User: The target is histidine triad protein D from Streptococcus pneumoniae, with the sequence: MINAKIAEAEALLEKVTDSSIRQNAMETLTGLKSSLLLGTKDNNTISAEVDSLLALLKKSQPAPIQ

The starting nanobody, numbered sequentially along its chain, is: QVQLQESGGGLVQPGGSLRLSCAASGSSFSNNLMGWYRQAPGKQREPVAISSFGGRADYAEPVKGRFTISRDNAQNKVYLQMNSLKPEDTAVYYCWLEPLFNGVESWGQGTQVTVSS

Modelled complex:
Amino acid sequence: MINAKIAEAEALLEKVTDSSIRQNAMETLTGLKSSLLLGTKDNNTISAEVDSLLALLKKSQPAPIQ
Amino acid sequence: QVQLQESGGGLVQPGGSLRLSCAASGSSFSNNLMGWYRQAPGKQREPVAISSFGGRADYAEPVKGRFTISRDNAQNKVYLQMNSLKPEDTAVYYCWLEPLFNGVESWGQGTQVTVSS
């Protein structure tokens, strides 16, 4: 479900420490949320874009602190 | 808790213009979506225009090209410039804010816009 994927993306985004990645991801995420609310993109397109964002955010997580 | 106060509604002739304003006060004003919804009598509330903190703007199809949303983050305000108004734009317009990161959305009291000859 797109809403569940967006919630996961928000959680991962909160943990990103690289400021450039964080800012770009915030812009992408808020754009996807507004497109979903306004119905300006089809759901398959939104879902694919959220999947791409999730992949980026998962690769951008900070290393565990030892 | 965020408080939202709308202004700028009124009666206008078809083809006319109005500018709505919304002031946000309360907790810190950052990393949120702000925008406008509207509700015509007997209809469901619908989104009209949404702006991000960074300045991205998105519009519902019926208002695209006629309405412009903008933000003044220093003053915690959002605006809706409504041009080429039509009778079908008649509604109560609500300011809306949704904080990023699990925040609770906030609504204004609404301001009436009436487009009539």

Expert: All structures and binding effects here come from computational prediction, not laboratory measurement.

User: The first mutant changes the binder's leucine 33 to asparagine, aspartate 58 to serine and glutamate 98 to isoleucine. Leu33 in CDR1 rests against target Thr30 and Lys33, Asp58 in CDR2 hydrogen-bonds to target Ser34, and Glu98 in CDR3 forms a salt bridge with target Lys33. Does this improve binding?

Expert: No, predicted binding is far worse, so the starting design remains the reference. No reliable pose emerges. Losing nonpolar and polar contacts together may be responsible, but the substitutions cannot be judged separately.

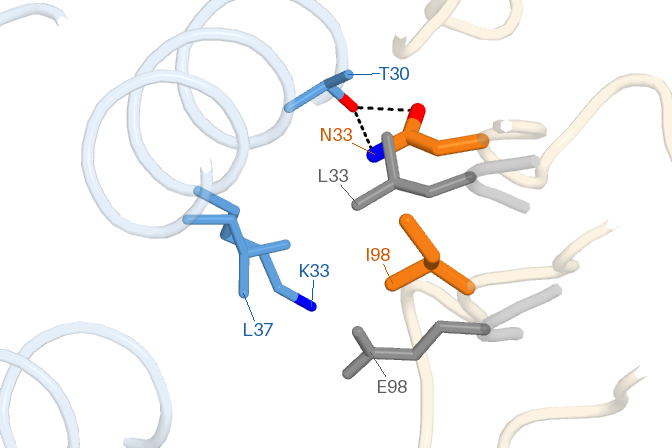
Leucine 33 to asparagine and glutamate 98 to isoleucine near target Thr30, Lys33 and Leu37, with old side chains gray, new ones orange and target residues blue. In every panel, a dashed line is a polar contact in that particular model; the discussion ignores those that don't recur across predictions.

User: Which direction does binding move with glycine 103 to asparagine? This CDR3 glycine has no steady target contact.

Expert: Predicted binding stays about flat, and the reference stands. Asn103 hydrogen-bonds to target Glu10 and Lys33, and binder Arg56 to target Ser35. Such bonds may only just repay the cost of displacing water.

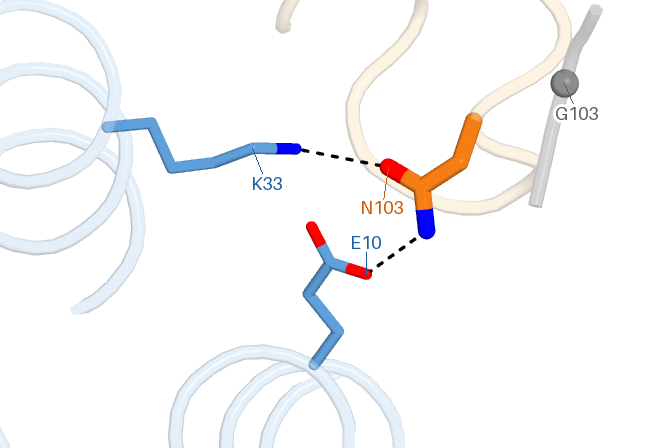
Glycine 103 to asparagine, with target Glu10 and Lys33.

User: Explain whether serine 52 to histidine with aspartate 58 to isoleucine gains or loses affinity. Ser52 in CDR2 grazes target Thr30, while Asp58 bonds to Ser34.

Expert: It loses a great deal of predicted affinity and is dropped. The pose is uncertain, but histidine may crowd the target helix, and isoleucine's side chain cannot hydrogen-bond.

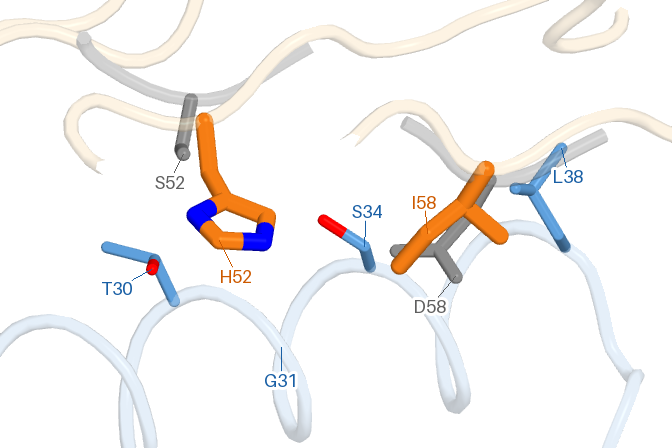
Serine 52 to histidine and aspartate 58 to isoleucine, with target Thr30, Gly31, Ser34 and Leu38.

User: Would isoleucine 50 to glutamate with leucine 100 to phenylalanine tighten or loosen the grip? Ile50 in CDR2 lies against target Ser34, Leu37 and Leu38, and Leu100 in CDR3 against Met26.

Expert: The prediction is a much looser grip with no dependable pose, so neither is kept. Burying a charge against leucines is probably costly, though the bulkier phenylalanine could also contribute.

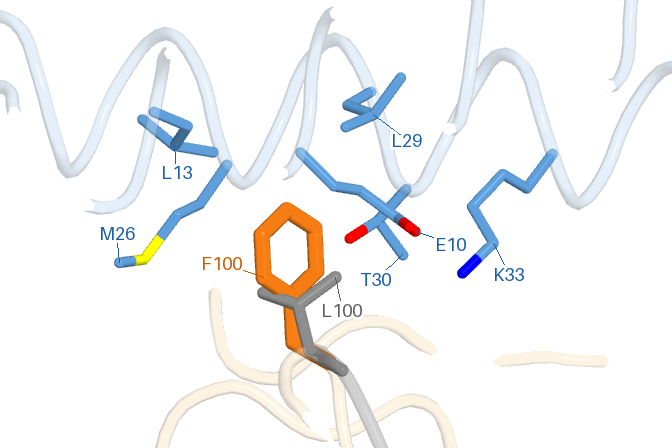
Leucine 100 to phenylalanine, with target residues including Leu13, Met26 and Leu29.

User: Does asparagine 102 to lysine strengthen the hold? Asn102 in CDR3 only brushes target Glu10.

Expert: No, predicted binding stays roughly where it was, as does the reference. Lys102 skims target Glu14 without forming a salt bridge, which may explain why its charge adds little. Binder Asn31 also meets target Met26.

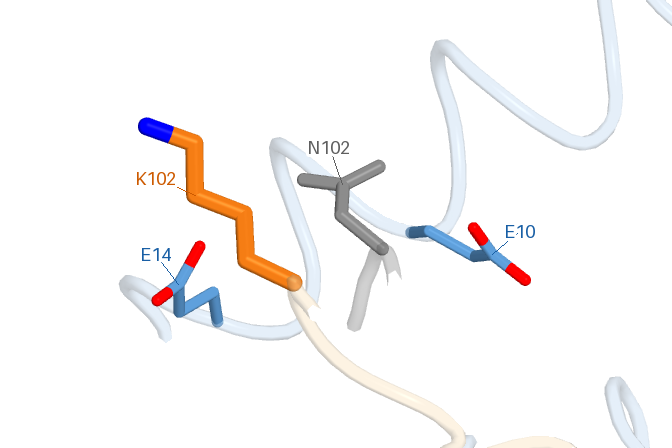
Asparagine 102 to lysine, with target Glu10 and Glu14.

User: Phe101 in CDR3 sits against target Leu13 and Glu14. Does phenylalanine 101 to tyrosine weaken binding?

Expert: No, binding looks unaffected in the prediction, and phenylalanine stays. Tyrosine touches the same residues, and Asn31 again meets Met26. The shared ring probably does the work, with little help from the hydroxyl.

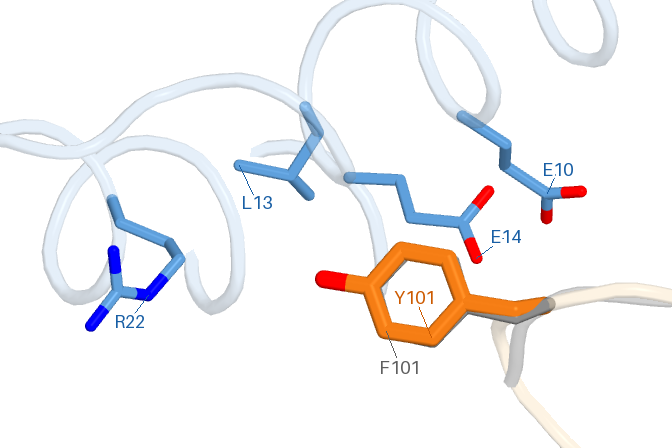
Phenylalanine 101 to tyrosine, with target Glu10, Leu13, Glu14 and Arg22.

User: Next come leucine 33 to phenylalanine, serine 52 to threonine and phenylalanine 101 to isoleucine. The old residues touch target Thr30 and Lys33, Thr30 lightly, and Leu13 and Glu14, respectively. Does this improve binding?

Expert: No, predicted binding is worse, and the mutant is set aside. Without a trustworthy pose, extra bulk at 33 and the missing ring at 101 are only suspects.

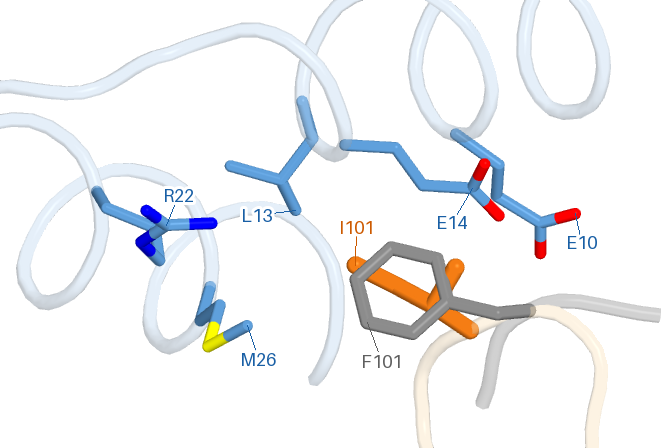
Phenylalanine 101 to isoleucine, with target residues including Leu13, Glu14 and Met26.

User: Which way does binding move with leucine 33 to glutamate, arginine 56 to tyrosine and glutamate 98 to glutamine? Arg56 in CDR2 leans on target Gly31, while the other two both contact target Lys33.

Expert: Sharply downward in the prediction, so the reference holds. No convincing pose appears. Glutamate at 33 could in principle pair with the lysine, but that site may need nonpolar packing more.

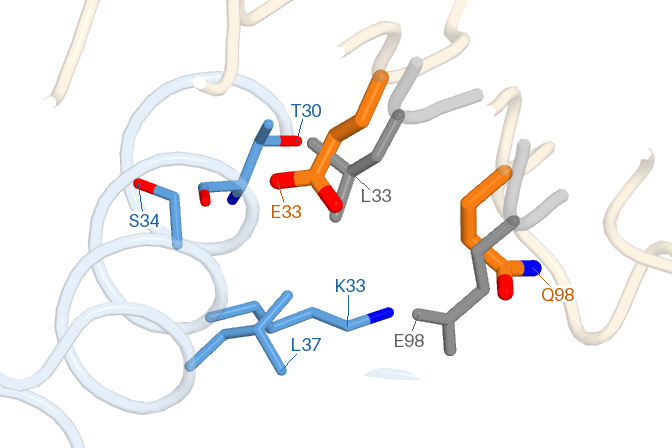
Leucine 33 to glutamate and glutamate 98 to glutamine, with target Thr30, Lys33, Ser34 and Leu37.

User: Does leucine 33 to phenylalanine with arginine 56 to histidine gain or lose affinity? This alters the contacts with target Thr30, Lys33 and Gly31.

Expert: It loses predicted affinity and is discarded, again without a settled pose. Both mutants containing Phe33 fall behind, suggesting that the ring fits poorly, although neither isolates it.

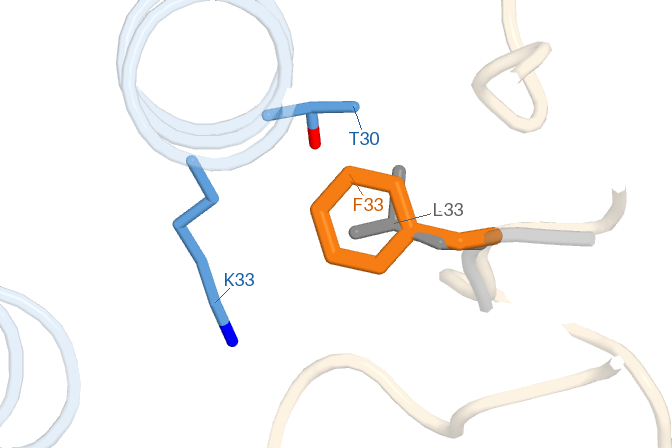
Leucine 33 to phenylalanine, with target Thr30 and Lys33.

User: Would serine 52 to threonine alone tighten or loosen the grip? The serine just reaches target Thr30.

Expert: It is predicted to tighten it, and this becomes the reference. Thr52 packs against Thr30 and hydrogen-bonds to target Glu27. Binder Asn31 also meets Met26, and Arg56 bonds to Ser35. The added methyl probably fills a small gap while the hydroxyl remains available. The earlier triple mutant's loss therefore likely involves its other substitutions.

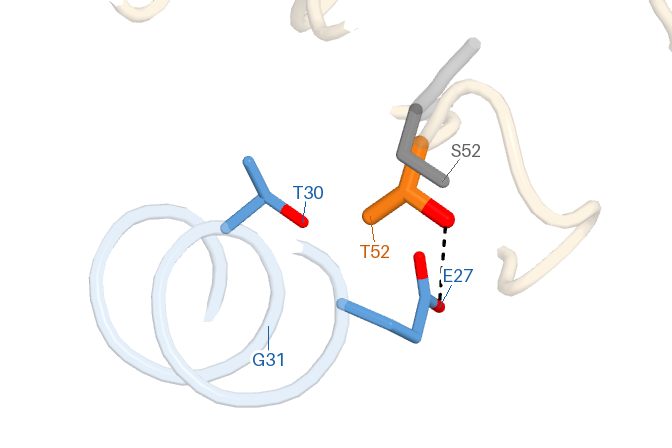
Serine 52 to threonine, with target Glu27, Thr30 and Gly31.

User: Does glutamate 98 to leucine, removing the salt bridge with target Lys33, strengthen the hold?

Expert: No, predicted binding stays about level, and Glu98 is retained. Leucine makes no steady contact, so the bridge appears dispensable. That shifts suspicion toward the accompanying substitutions in earlier mutants at 98.

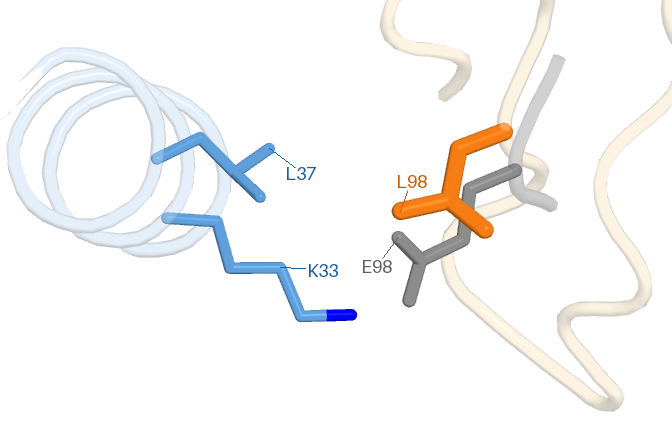
Glutamate 98 to leucine, with target Lys33 and Leu37.

User: Pro99 in CDR3 has no lasting contact with the target. Does proline 99 to glutamate weaken binding?

Expert: No, it strengthens predicted binding and joins the reference. Glu99 itself only grazes target Glu10. Binder Phe53 now packs against Met26 and Glu27, and its backbone bonds to target Thr30. Meanwhile Thr52 loses its Glu27 bond, and Leu100 leaves target Glu10 and Leu29. Removing the rigid proline may let the loops resettle, but the contacts give no clear explanation.

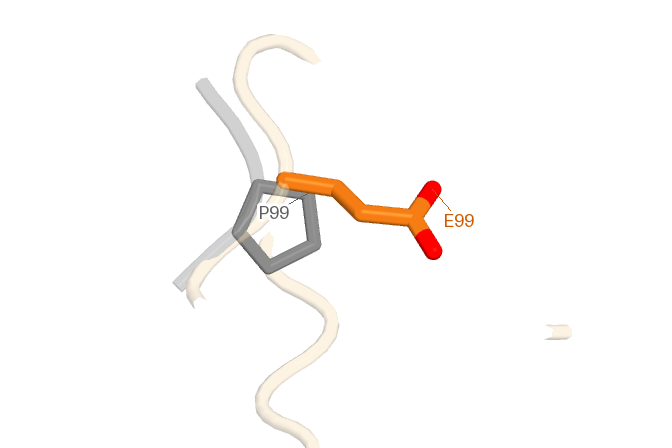
Proline 99 to glutamate, with no target residue close enough to draw.

User: Does leucine 33 to aspartate with threonine 52 to asparagine improve binding? Both old residues press on target Thr30, and the leucine also on Lys33.

Expert: No, predicted binding is far worse, and both are rejected. There is no credible pose to inspect, but two more polar side chains plausibly undo the packing around Thr30.

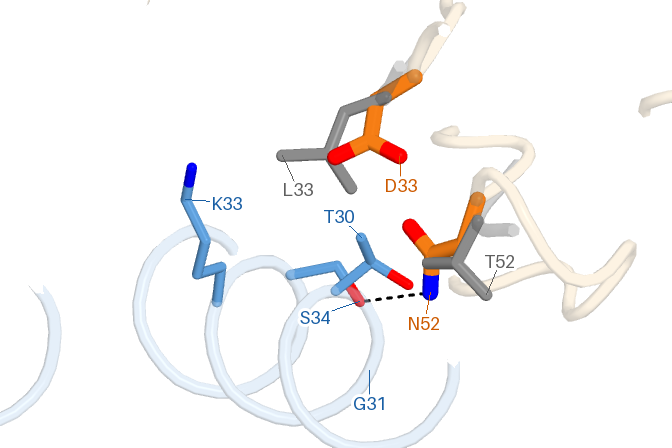
Leucine 33 to aspartate and threonine 52 to asparagine, with target Thr30, Gly31, Lys33 and Ser34.

User: Which direction does binding move with aspartate 58 to asparagine and tyrosine 59 to glutamate? Asp58 bonds to target Ser34, and its CDR2 neighbor Tyr59 brushes Leu38 and Thr40.

Expert: Upward in the prediction, giving a new reference. Asn58 hydrogen-bonds to Ser34, Ser35 and Thr40 and packs against Leu38 and Thr40, while Glu59 remains peripheral. Thr52 and the binder's Gly54 backbone bond to Glu27, and Arg56 no longer sits near the like-charged target Lys41. An amide both donates and accepts hydrogen bonds, which may suit these hydroxyls, but the pair shares the credit.

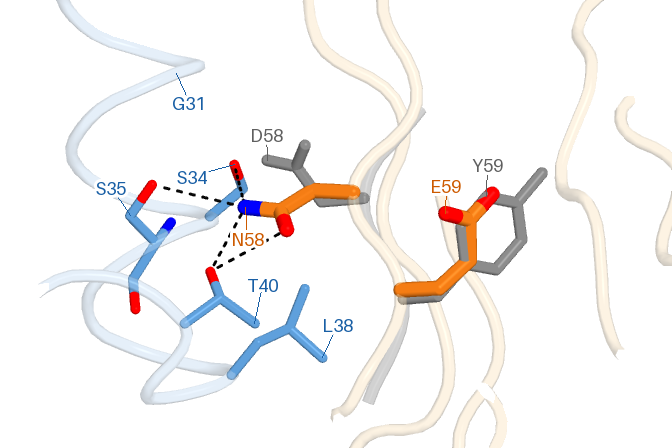
Aspartate 58 to asparagine and tyrosine 59 to glutamate, with target residues including Ser34, Ser35, Leu38 and Thr40.

User: Explain whether asparagine 31 to threonine, threonine 52 to serine and glutamate 59 to tyrosine together gain or lose affinity. Asn31 in CDR1 touches target Met26, Thr52 engages Glu27 and Thr30, and Glu59 skims Leu38 and Thr40.

Expert: They lose predicted affinity, so the reference is unchanged. All three positions keep their partners, leaving the drop unexplained by contacts, though it agrees with the earlier preference for threonine at 52.

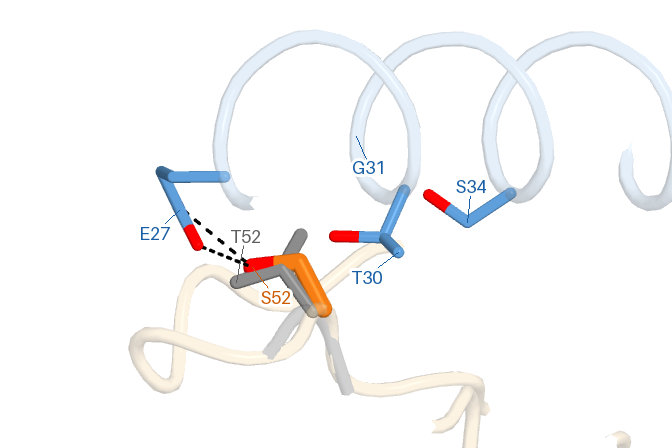
Threonine 52 to serine, with target Glu27, Thr30, Gly31 and Ser34.

User: Would asparagine 31 to glutamate, alanine 57 to glycine and glycine 103 to asparagine tighten or loosen the grip? Asn31 rests on target Met26, while Ala57 in CDR2 and Gly103 have no steady contacts.

Expert: They tighten the predicted grip, and all are kept. Glu31 stays on Met26 and adds a salt bridge with target Arg22. Asn103 bonds to Glu10, and Gly57 makes no steady contact. The charge pair is a plausible contributor, since Asn103 alone is about neutral in the starting design, but it is never isolated.

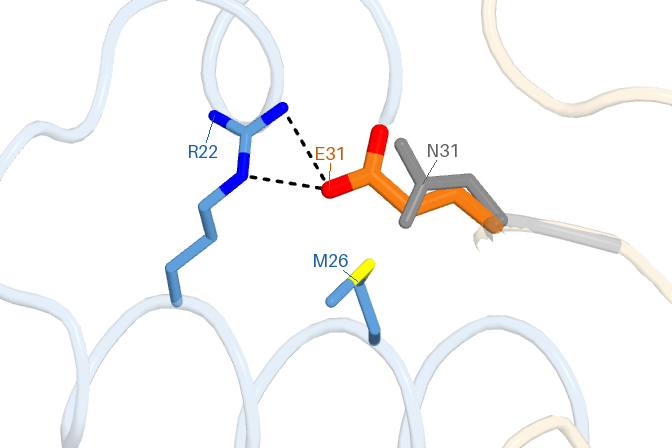
Asparagine 31 to glutamate, with target Arg22 and Met26.

User: Which design is best overall, and what does this target want?

Expert: That last mutant is best, with a confidently modelled interface and far better predicted binding than the start. It carries Glu31, Thr52, Gly57, Asn58, Glu59, Glu99 and Asn103: QVQLQESGGGLVQPGGSLRLSCAASGSSFSENLMGWYRQAPGKQREPVAISTFGGRGNEAEPVKGRFTISRDNAQNKVYLQMNSLKPEDTAVYYCWLEELFNNVESWGQGTQVTVSS

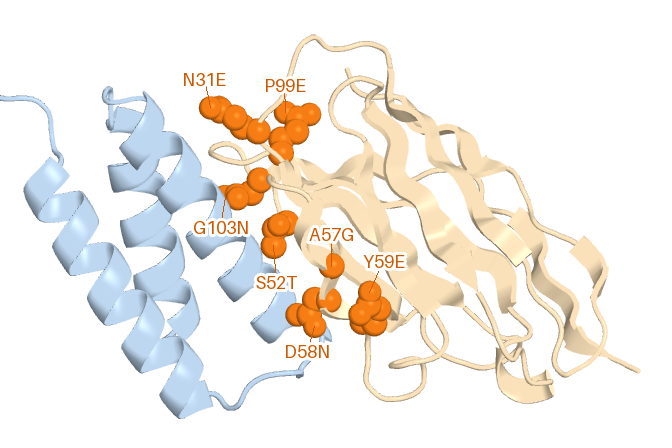
The final complex, with the target pale blue, the binder pale orange and side chains that differ from the start as orange spheres.

The predictions favor nonpolar packing along the target's helices. Binder Leu33 covers Thr30 and Lys33, framework Pro47 joins Ile50 and Trp96 over the Leu37 and Leu38 patch, and Phe53 and Leu100 meet Met26. Either phenylalanine or tyrosine suits position 101, against Leu13 and Glu14.

Around that packing, they favor threonine at 52 beside target Glu27 and Thr30 and, as parts of combined substitutions, asparagine at 58 for Ser34, Ser35 and Thr40 and glutamate at 31 for Arg22. Binder Arg56 pairs with Glu27, and glutamate is preferred to proline at 99, perhaps indirectly. The Glu98 salt bridge and lysine at 102 appear to matter little.

They argue against polar or bulky replacements for Leu33, a charge at 50, larger residues than threonine at 52 and serine or isoleucine at 58, though each warning rests on mutants with several substitutions.